The target is PaaI, a bacterial protein involved in phenylacetic acid degradation.

Target sequence: MTVERVRDFIMARDTFAQHLGMSLDEVREGFARATMPVDDRHRNGVGLVHGGAIFALADLAFAAAANTSGVVSLSLTASISFLNAGRKGPLAAEAREISATKRIATYEVRVLDGEGTLLALCQATAYRKSHPIPEDDEEGKATS

The binder is a nanobody with this starting sequence: EVQLVESGGGLVQAGGSLRLSCVASGIILSKYAMAWYRQPPGNERDWVATIGPRIISYADSVKGRFTVSRDNAKNTLYLQMNSLEPEDTATYYCWDNSRGIWGQGTLVTVSS

Predicted structure:
């Protein structure tokens, strides 16, 4: 699957990301950058950016980066540390492959605000299945 | 490259109606979610409505008054705004889900 198809595969299907206003700015082999504006949908009860929204953005970037391998990749683990309070958007998450074996790939995801402040650091692992991600032409005719 | 151009803003009296347009180039609108946001003077940008292949959703403050739609043949996103209130005064932006591209905005002023 081409890198451009990874963006299309994810962004056309991820209703959760659509509802939260998330997008993928960059996808390339082993890397993805996702962004999100901040509005009332993303705030917790004290007016700060909700940790769940920060994690969801990190997860989108991770999912995109993991799927650049060309095979179906499933999330195994994710661990996030919240390092600074989020106040204003936009936020960006950058996922980068840091290690891979045949079946297991590990990613680091950094979540930053628009001033470059590191809001969160996430480590996530993916399990690589043995079959390729379906192509759009076969998807459009057979399953979708 | 993706470009989004909003139009249709202006001055309108409270209770009035206005239709905004967002013409997209470099992207196929029917494939992705698109959204309208607004930025009231001196405030942060607020979400208004989203339309995607499988979803349509609205902020509580605009439900029943605003309708988002799109014309795929014209690659254009619309926002029909009815029963306008002074609190609806803002610059309105359209937004592209796939790459996070914003339009330049169109100003709506609702006078009391």
């Amino acid at each position: 699957m081409t890198v451009e198809r990874v963006r299309d595969f994810i962004m056309a299907r991820d209703t959760f990301a659509q509802h939260l206003g998330m997008s993928l700015d960059e996808v390339r082999e082993g890397f993805a950058r996702a962004t999100m504006p901040v509005d009332d949908r993303h705030r917790n009860g004290v007016g700060l950016v909700h940790g769940g929204a920060i994690f969801a953005l990190a997860d989108l970037a991770f999912a995109a980066a993991a799927n650049t391998s060309g095979v179906v990749s499933l999330s195994l683990t994710a661990s996030i540390s919240f390092l600074n309070a989020g106040r204003k958007g936009p936020l960006a998450a950058e996922a980068r492959e840091i290690s891979a074996t045949k079946r297991i790939a590990t990613y680091e995801v950094r979540v930053l605000d628009g001033e470059g402040t590191l809001l969160a650091l996430c480590q996530a692992t993916a399990y690589r299945k043995s079959h390729p991600i379906p192509e759009d032409d076969e998807e459009g005719k057979a399953t979708s | 490259e993706v470009q989004l151009v909003e139009s249709g803003g202006g001055l309108v009296q409270a209770g009035g109606s206005l239709r905004l347009s967002c013409v997209a180039s470099g992207i196929i609108l029917s494939k992705y979610a698109m959204a309208w946001y607004r930025q009231p003077p001196g405030n942060e940008r607020d979400w208004v409505a989203t339309i995607g292949p499988r979803i349509i959703s609205y902020a509580d403050s605009v439900k029943g008054r605003f309708t988002v739609s799109r014309d795929n043949a014209k690659n254009t996103l619309y926002l029909q705004m009815n029963s306008l209130e002074p609190e609806d005064t803002a610059t309105y932006y359209c937004w592209d889900n796939s790459r996070g591209i914003w339009g330049q905005g169109t100003l709506v002023t609702v006078s009391s």

The site includes the target's helical residues R7, D8, M11, T15, Q18, H19 and R41, strand residues S23 and L24, and loop residues M22 and P37. Numbering runs sequentially along each chain, without an antibody scheme. All structures and binding outcomes here are computed predictions, not measurements. Each candidate is built from and compared with the current lead, initially the starting nanobody.

## Candidate 1: position 55

Q: Consider I to T at position 55, in the binder's CDR2. Is it worth making?

A: Probably not; binding is predicted to fall. I55 rests against the target's T15, Q18 and H19, while the mutant cannot be placed reliably. Smaller, more polar T may cover that surface less well.

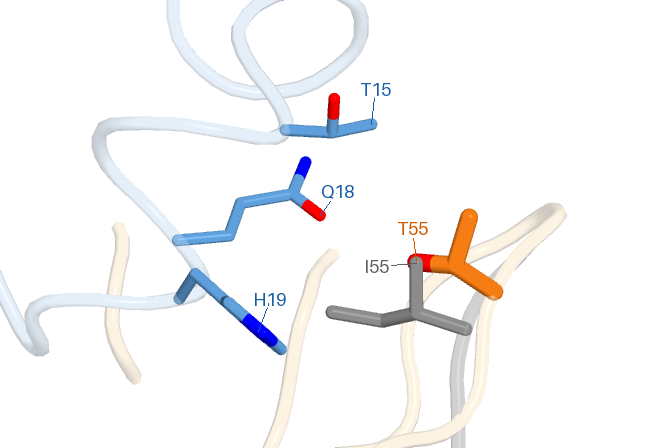
I to T at position 55, with the old side chain gray, the new one orange, and target T15, Q18 and H19 blue. Dashes in these pictures mark polar contacts in a single prediction; the text counts only contacts that most of the models share.

## Candidate 2: position 99

Q: Does R to S at position 99, in CDR3, compromise binding relative to the current lead?

A: Yes, severely, according to the prediction. R99 lies against the target's R7 despite their shared positive charge, and with S no dependable arrangement emerges. The long side chain's packing may outweigh the repulsion.

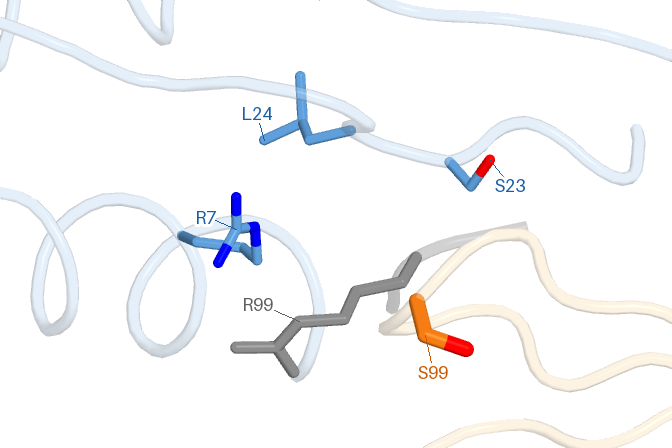
R to S at position 99, overlaid on the earlier pose, with target R7, S23 and L24.

## Candidate 3: positions 32 and 57

Q: In the model, do Y to H at position 32 and S to T at position 57 tighten or loosen the complex?

A: They loosen it greatly. Y32, in CDR1, hydrogen-bonds to the target's D8 and leans on its M11, while S57, in CDR2, only grazes target H19. The mutant's placement is uncertain. Losing Y32 is the likelier cause, but neither mutation is tested alone.

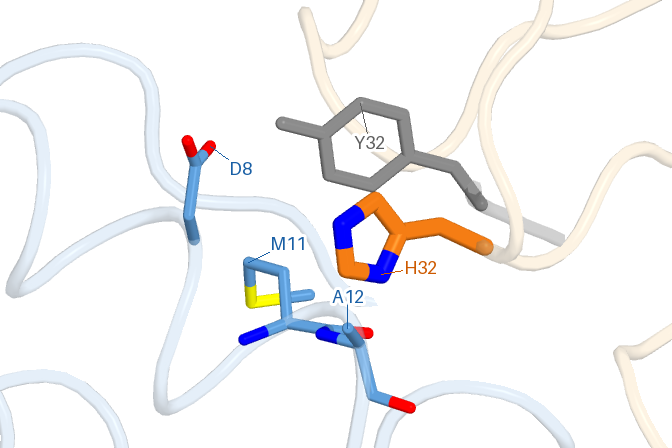
Y to H at position 32, overlaid on the earlier pose, with target D8, M11 and A12.

## Candidate 4: position 33

Q: Is A to F at position 33, in CDR1, worthwhile?

A: Probably not; predicted binding falls sharply. The methyl group of A33 sits against the target's Q18. With F the model finds no convincing fit, perhaps because a ring needs too much room.

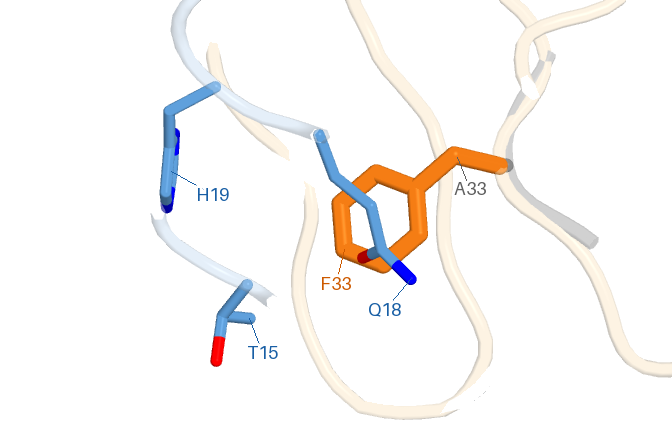
A to F at position 33, overlaid on the earlier pose, with target T15, Q18 and H19.

## Candidate 5: position 100

Q: Does G to P at position 100, in CDR3, compromise binding?

A: Yes, weaker binding is expected. The G100 backbone hydrogen-bonds to the target's S23, whereas the mutant's contacts are uncertain. P restricts the backbone and lacks an amide hydrogen, either of which could disturb this approach to the strand.

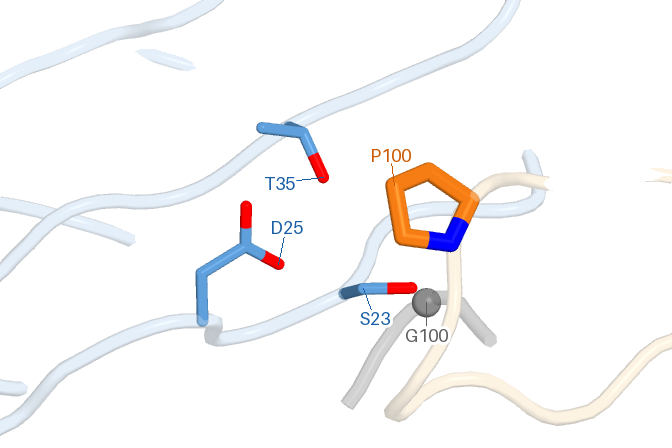
G to P at position 100, with target S23, D25 and T35.

## Candidate 6: position 100

Q: Does G to F at position 100 tighten or loosen the modelled complex?

A: It loosens it greatly. The backbone bond to target S23 is again at stake, and no trustworthy pose results. A bulky ring may crowd the target's strand.

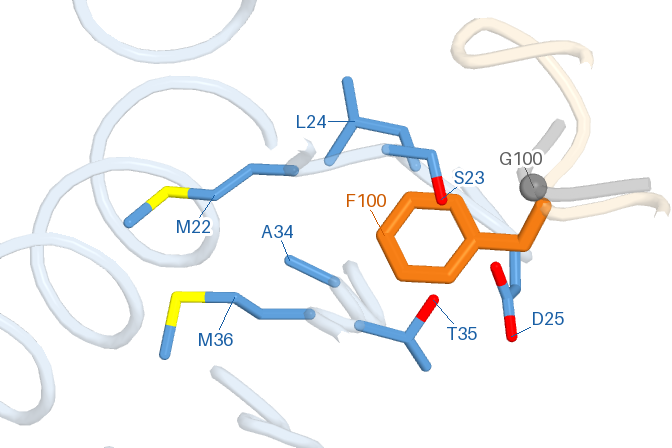
G to F at position 100, overlaid on the earlier pose, with target residues including M22, S23, L24 and D25.

## Candidate 7: position 96

Q: Consider D to E at position 96, in CDR3. Is it worth making?

A: Probably, yes. A large gain in binding is predicted, and this becomes the current lead. D96 only brushes the target's S23, and E96, one carbon longer, has no stable target contact. Elsewhere, binder R54 gains a hydrogen bond to target T15, while binder N97 and G100 lose theirs to target M22 and S23. The loop may settle differently, but these contacts do not explain so large a gain.

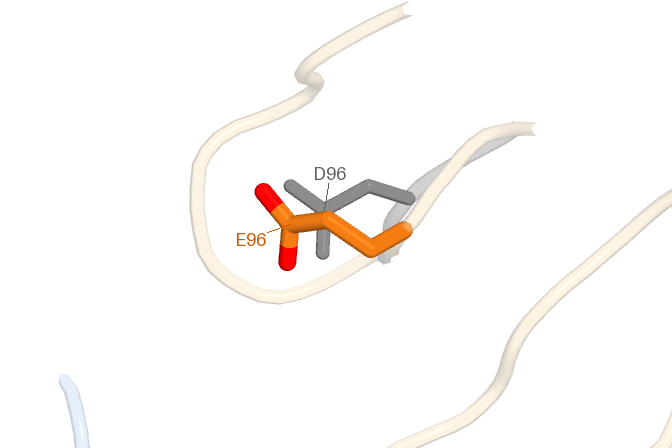
D to E at position 96, with no target residue near enough to draw.

## Candidate 8: position 33

Q: Does A to P at position 33 compromise binding relative to the current lead?

A: Yes, the predicted loss is large. A33 sits beside the target's Q18, and the mutant has no reliable placement. Taken with the F result, this suggests a need for both a small side chain and an ordinary backbone.

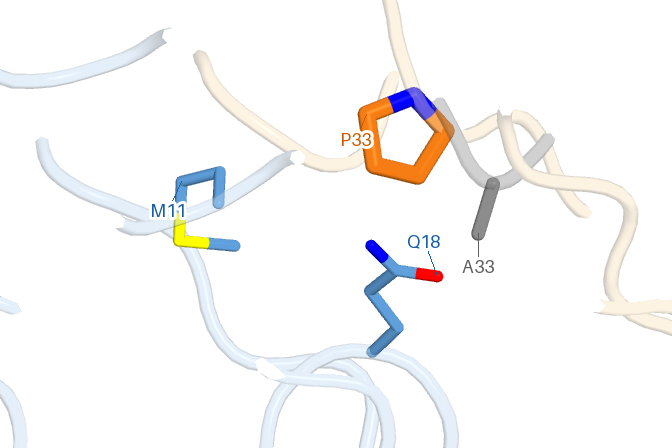
A to P at position 33, with target M11 and Q18.

## Candidate 9: positions 54 and 100

Q: In the model, do R to D at position 54 and G to A at position 100 tighten or loosen the complex?

A: They loosen it greatly. R54, in CDR2, hydrogen-bonds to the target's T15 and R13 backbone, while G100 now just skims target S23. The new contacts are uncertain. Short, negative D probably cannot replace those bonds, though either mutation may contribute.

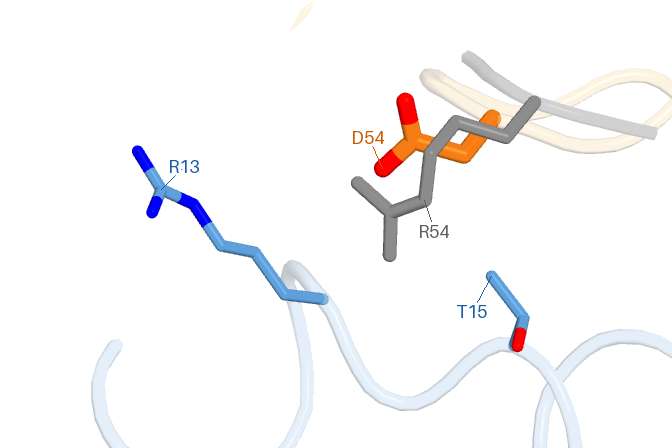
R to D at position 54, with target R13 and T15.

## Candidate 10: position 97

Q: Would N to W at position 97, in CDR3, be worthwhile?

A: Probably not; binding is expected to drop steeply. N97 lightly touches the target's M11, Q18, M22, S23 and L24. With W the binder finds no clear pose, suggesting that this space is too enclosed for a double ring.

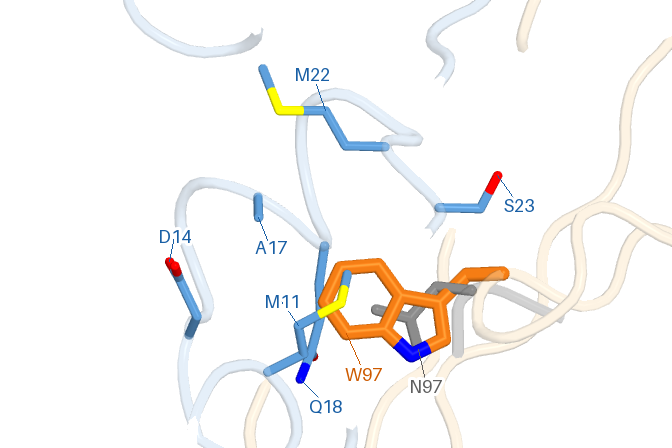
N to W at position 97, with target residues including M11, Q18, M22 and S23.

## Candidate 11: position 100

Q: Does G to D at position 100 compromise binding?

A: Yes, predicted binding weakens. D presses against the target's S23, which G only grazes, so added contact is not enough. The cost may lie in shielding a charge from water or losing backbone freedom.

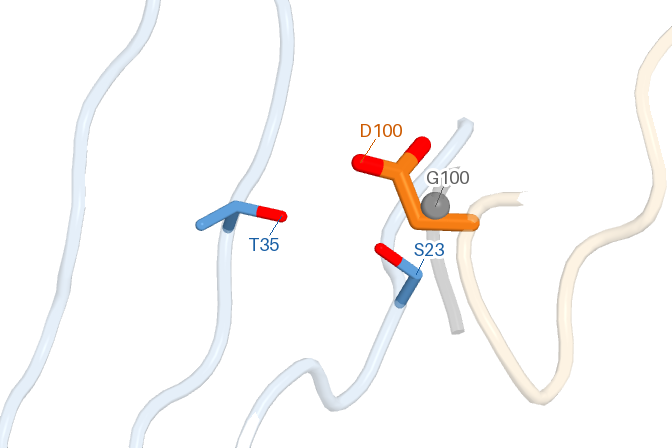
G to D at position 100, with target S23 and T35.

## Candidate 12: position 100

Q: Does G to A at position 100, on its own, tighten or loosen the modelled complex?

A: It loosens it. The new residue keeps the faint contact with target S23 and also brushes D25, which does not explain the loss. Since P, F, D and A all fare worse, the loop probably relies on the flexibility or tiny size of G.

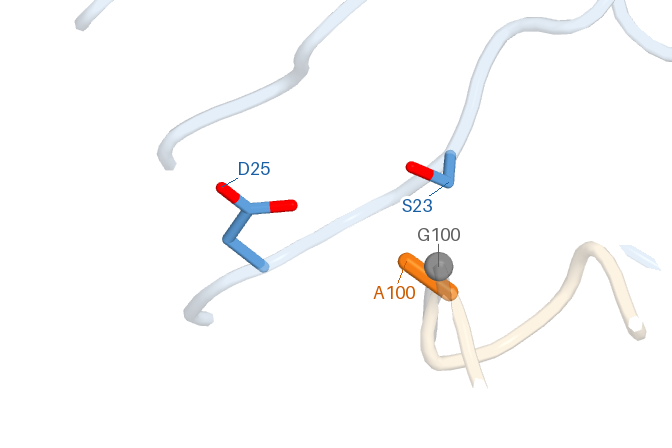
G to A at position 100, with target S23 and D25.

## Candidate 13: position 54

Q: Consider R to K at position 54. Is it worth making?

A: Probably, yes. Stronger binding is predicted, and K54 joins E96 in the current lead. R hydrogen-bonds to the target's T15 and R13 backbone, yet K scarcely reaches T15. The contacts leave the gain unexplained, but suggest that those bonds are dispensable. Positive charge may matter more.

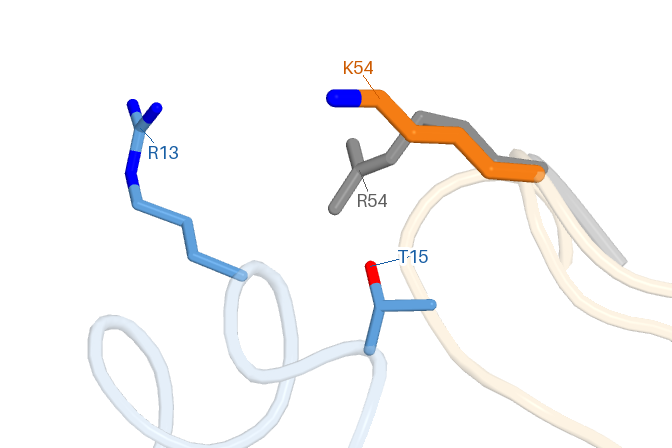
R to K at position 54, with target R13 and T15.

## Candidate 14: positions 29 and 98

Q: Do L to I at position 29 and S to F at position 98 compromise binding?

A: No, they are a predicted improvement, and both enter the current lead. Position 29, in CDR1, has no lasting target contact either way. In CDR3, S98 only skims the target's R7, M11 and L24, whereas F98 lies against R7 and D8. Binder N97 also gains packing against target M11. The ring plausibly helps by covering the helix surface, though neither mutation is isolated.

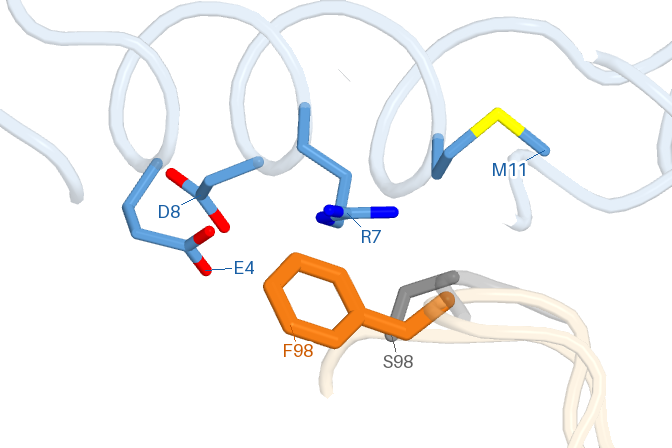
S to F at position 98, with target E4, R7, D8 and M11.

## Candidate 15: position 53

Q: In the model, does P to Y at position 53, in CDR2, tighten or loosen the complex?

A: It loosens it. P53 makes glancing contact with the target's A12 and Q18. Y rests against target R13 and T15 and hydrogen-bonds through its backbone to Q18, but binder Y32 loses its packing against target M11. That loss, or a less rigid loop, may outweigh the new contacts.

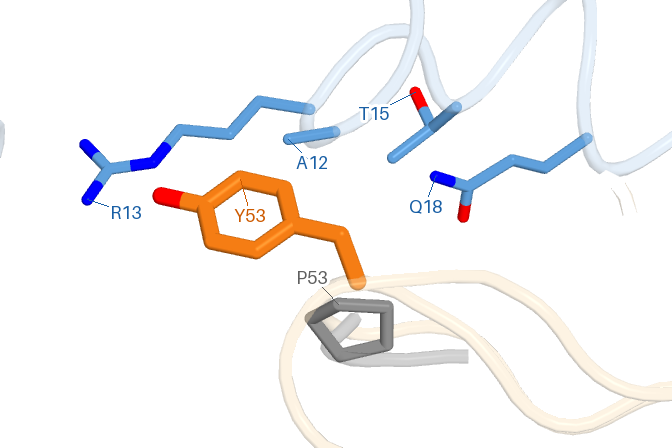
P to Y at position 53, with target A12, R13, T15 and Q18.

## Candidate 16: positions 55 and 98

Q: Are I to T at position 55 and F to S at position 98 worth making together?

A: Probably not; a large fall in binding is predicted. I55 lies against the target's Q18 and H19, while T makes no persistent contact. S98 trades the ring's packing against target R7 and D8 for backbone hydrogen bonds to R7 and L24, and binder N97 loses its packing against target M11. T55 is unfavorable alone in the starting design, so it probably shares responsibility.

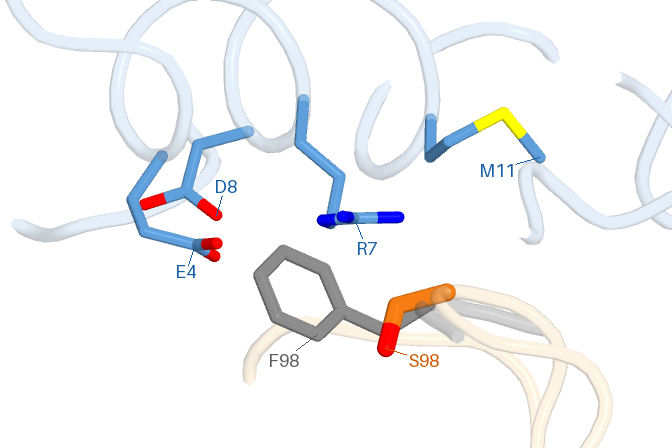
F to S at position 98, with target E4, R7, D8 and M11.

## What the target wants

The best design is candidate 14, with a confidently modelled interface and predicted binding far better than the start. It carries L to I at position 29, R to K at position 54, D to E at position 96 and S to F at position 98.

Final sequence: EVQLVESGGGLVQAGGSLRLSCVASGIIISKYAMAWYRQPPGNERDWVATIGPKIISYADSVKGRFTVSRDNAKNTLYLQMNSLEPEDTATYYCWENFRGIWGQGTLVTVSS

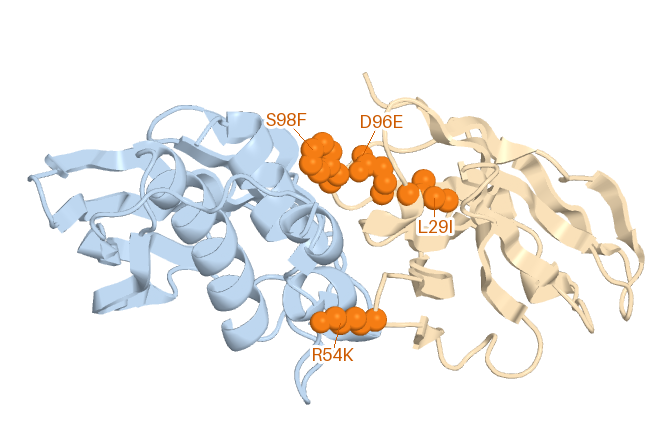
The final complex, with the target pale blue, the binder pale orange and side chains that differ from the start as orange spheres.

The predictions favor substantial side chains against the target's helices: aromatic Y32 hydrogen-bonding to D8 and covering M11 and A12, aromatic F98 against R7 and D8, and hydrophobic I55 against Q18 and H19. The binder's long R99 lies on target R7 and forms a salt bridge with E4. Compact residues suit the tighter spots, with binder A33 against target Q18 and polar N97 bonding to the target's M11 backbone.

Untested binder positions complete the modelled interface. K31 forms a salt bridge with target D8, W95 covers target G21 and M22, and framework Y37 and W47 meet the target's P37, D39 and R41 patch.

The predictions also favor binder E96, K54, P53 and G100, despite their scant target contact. They argue against bulk at 33 or 97, P at 33, small polar residues at 55 or 99, and every replacement tried for G100.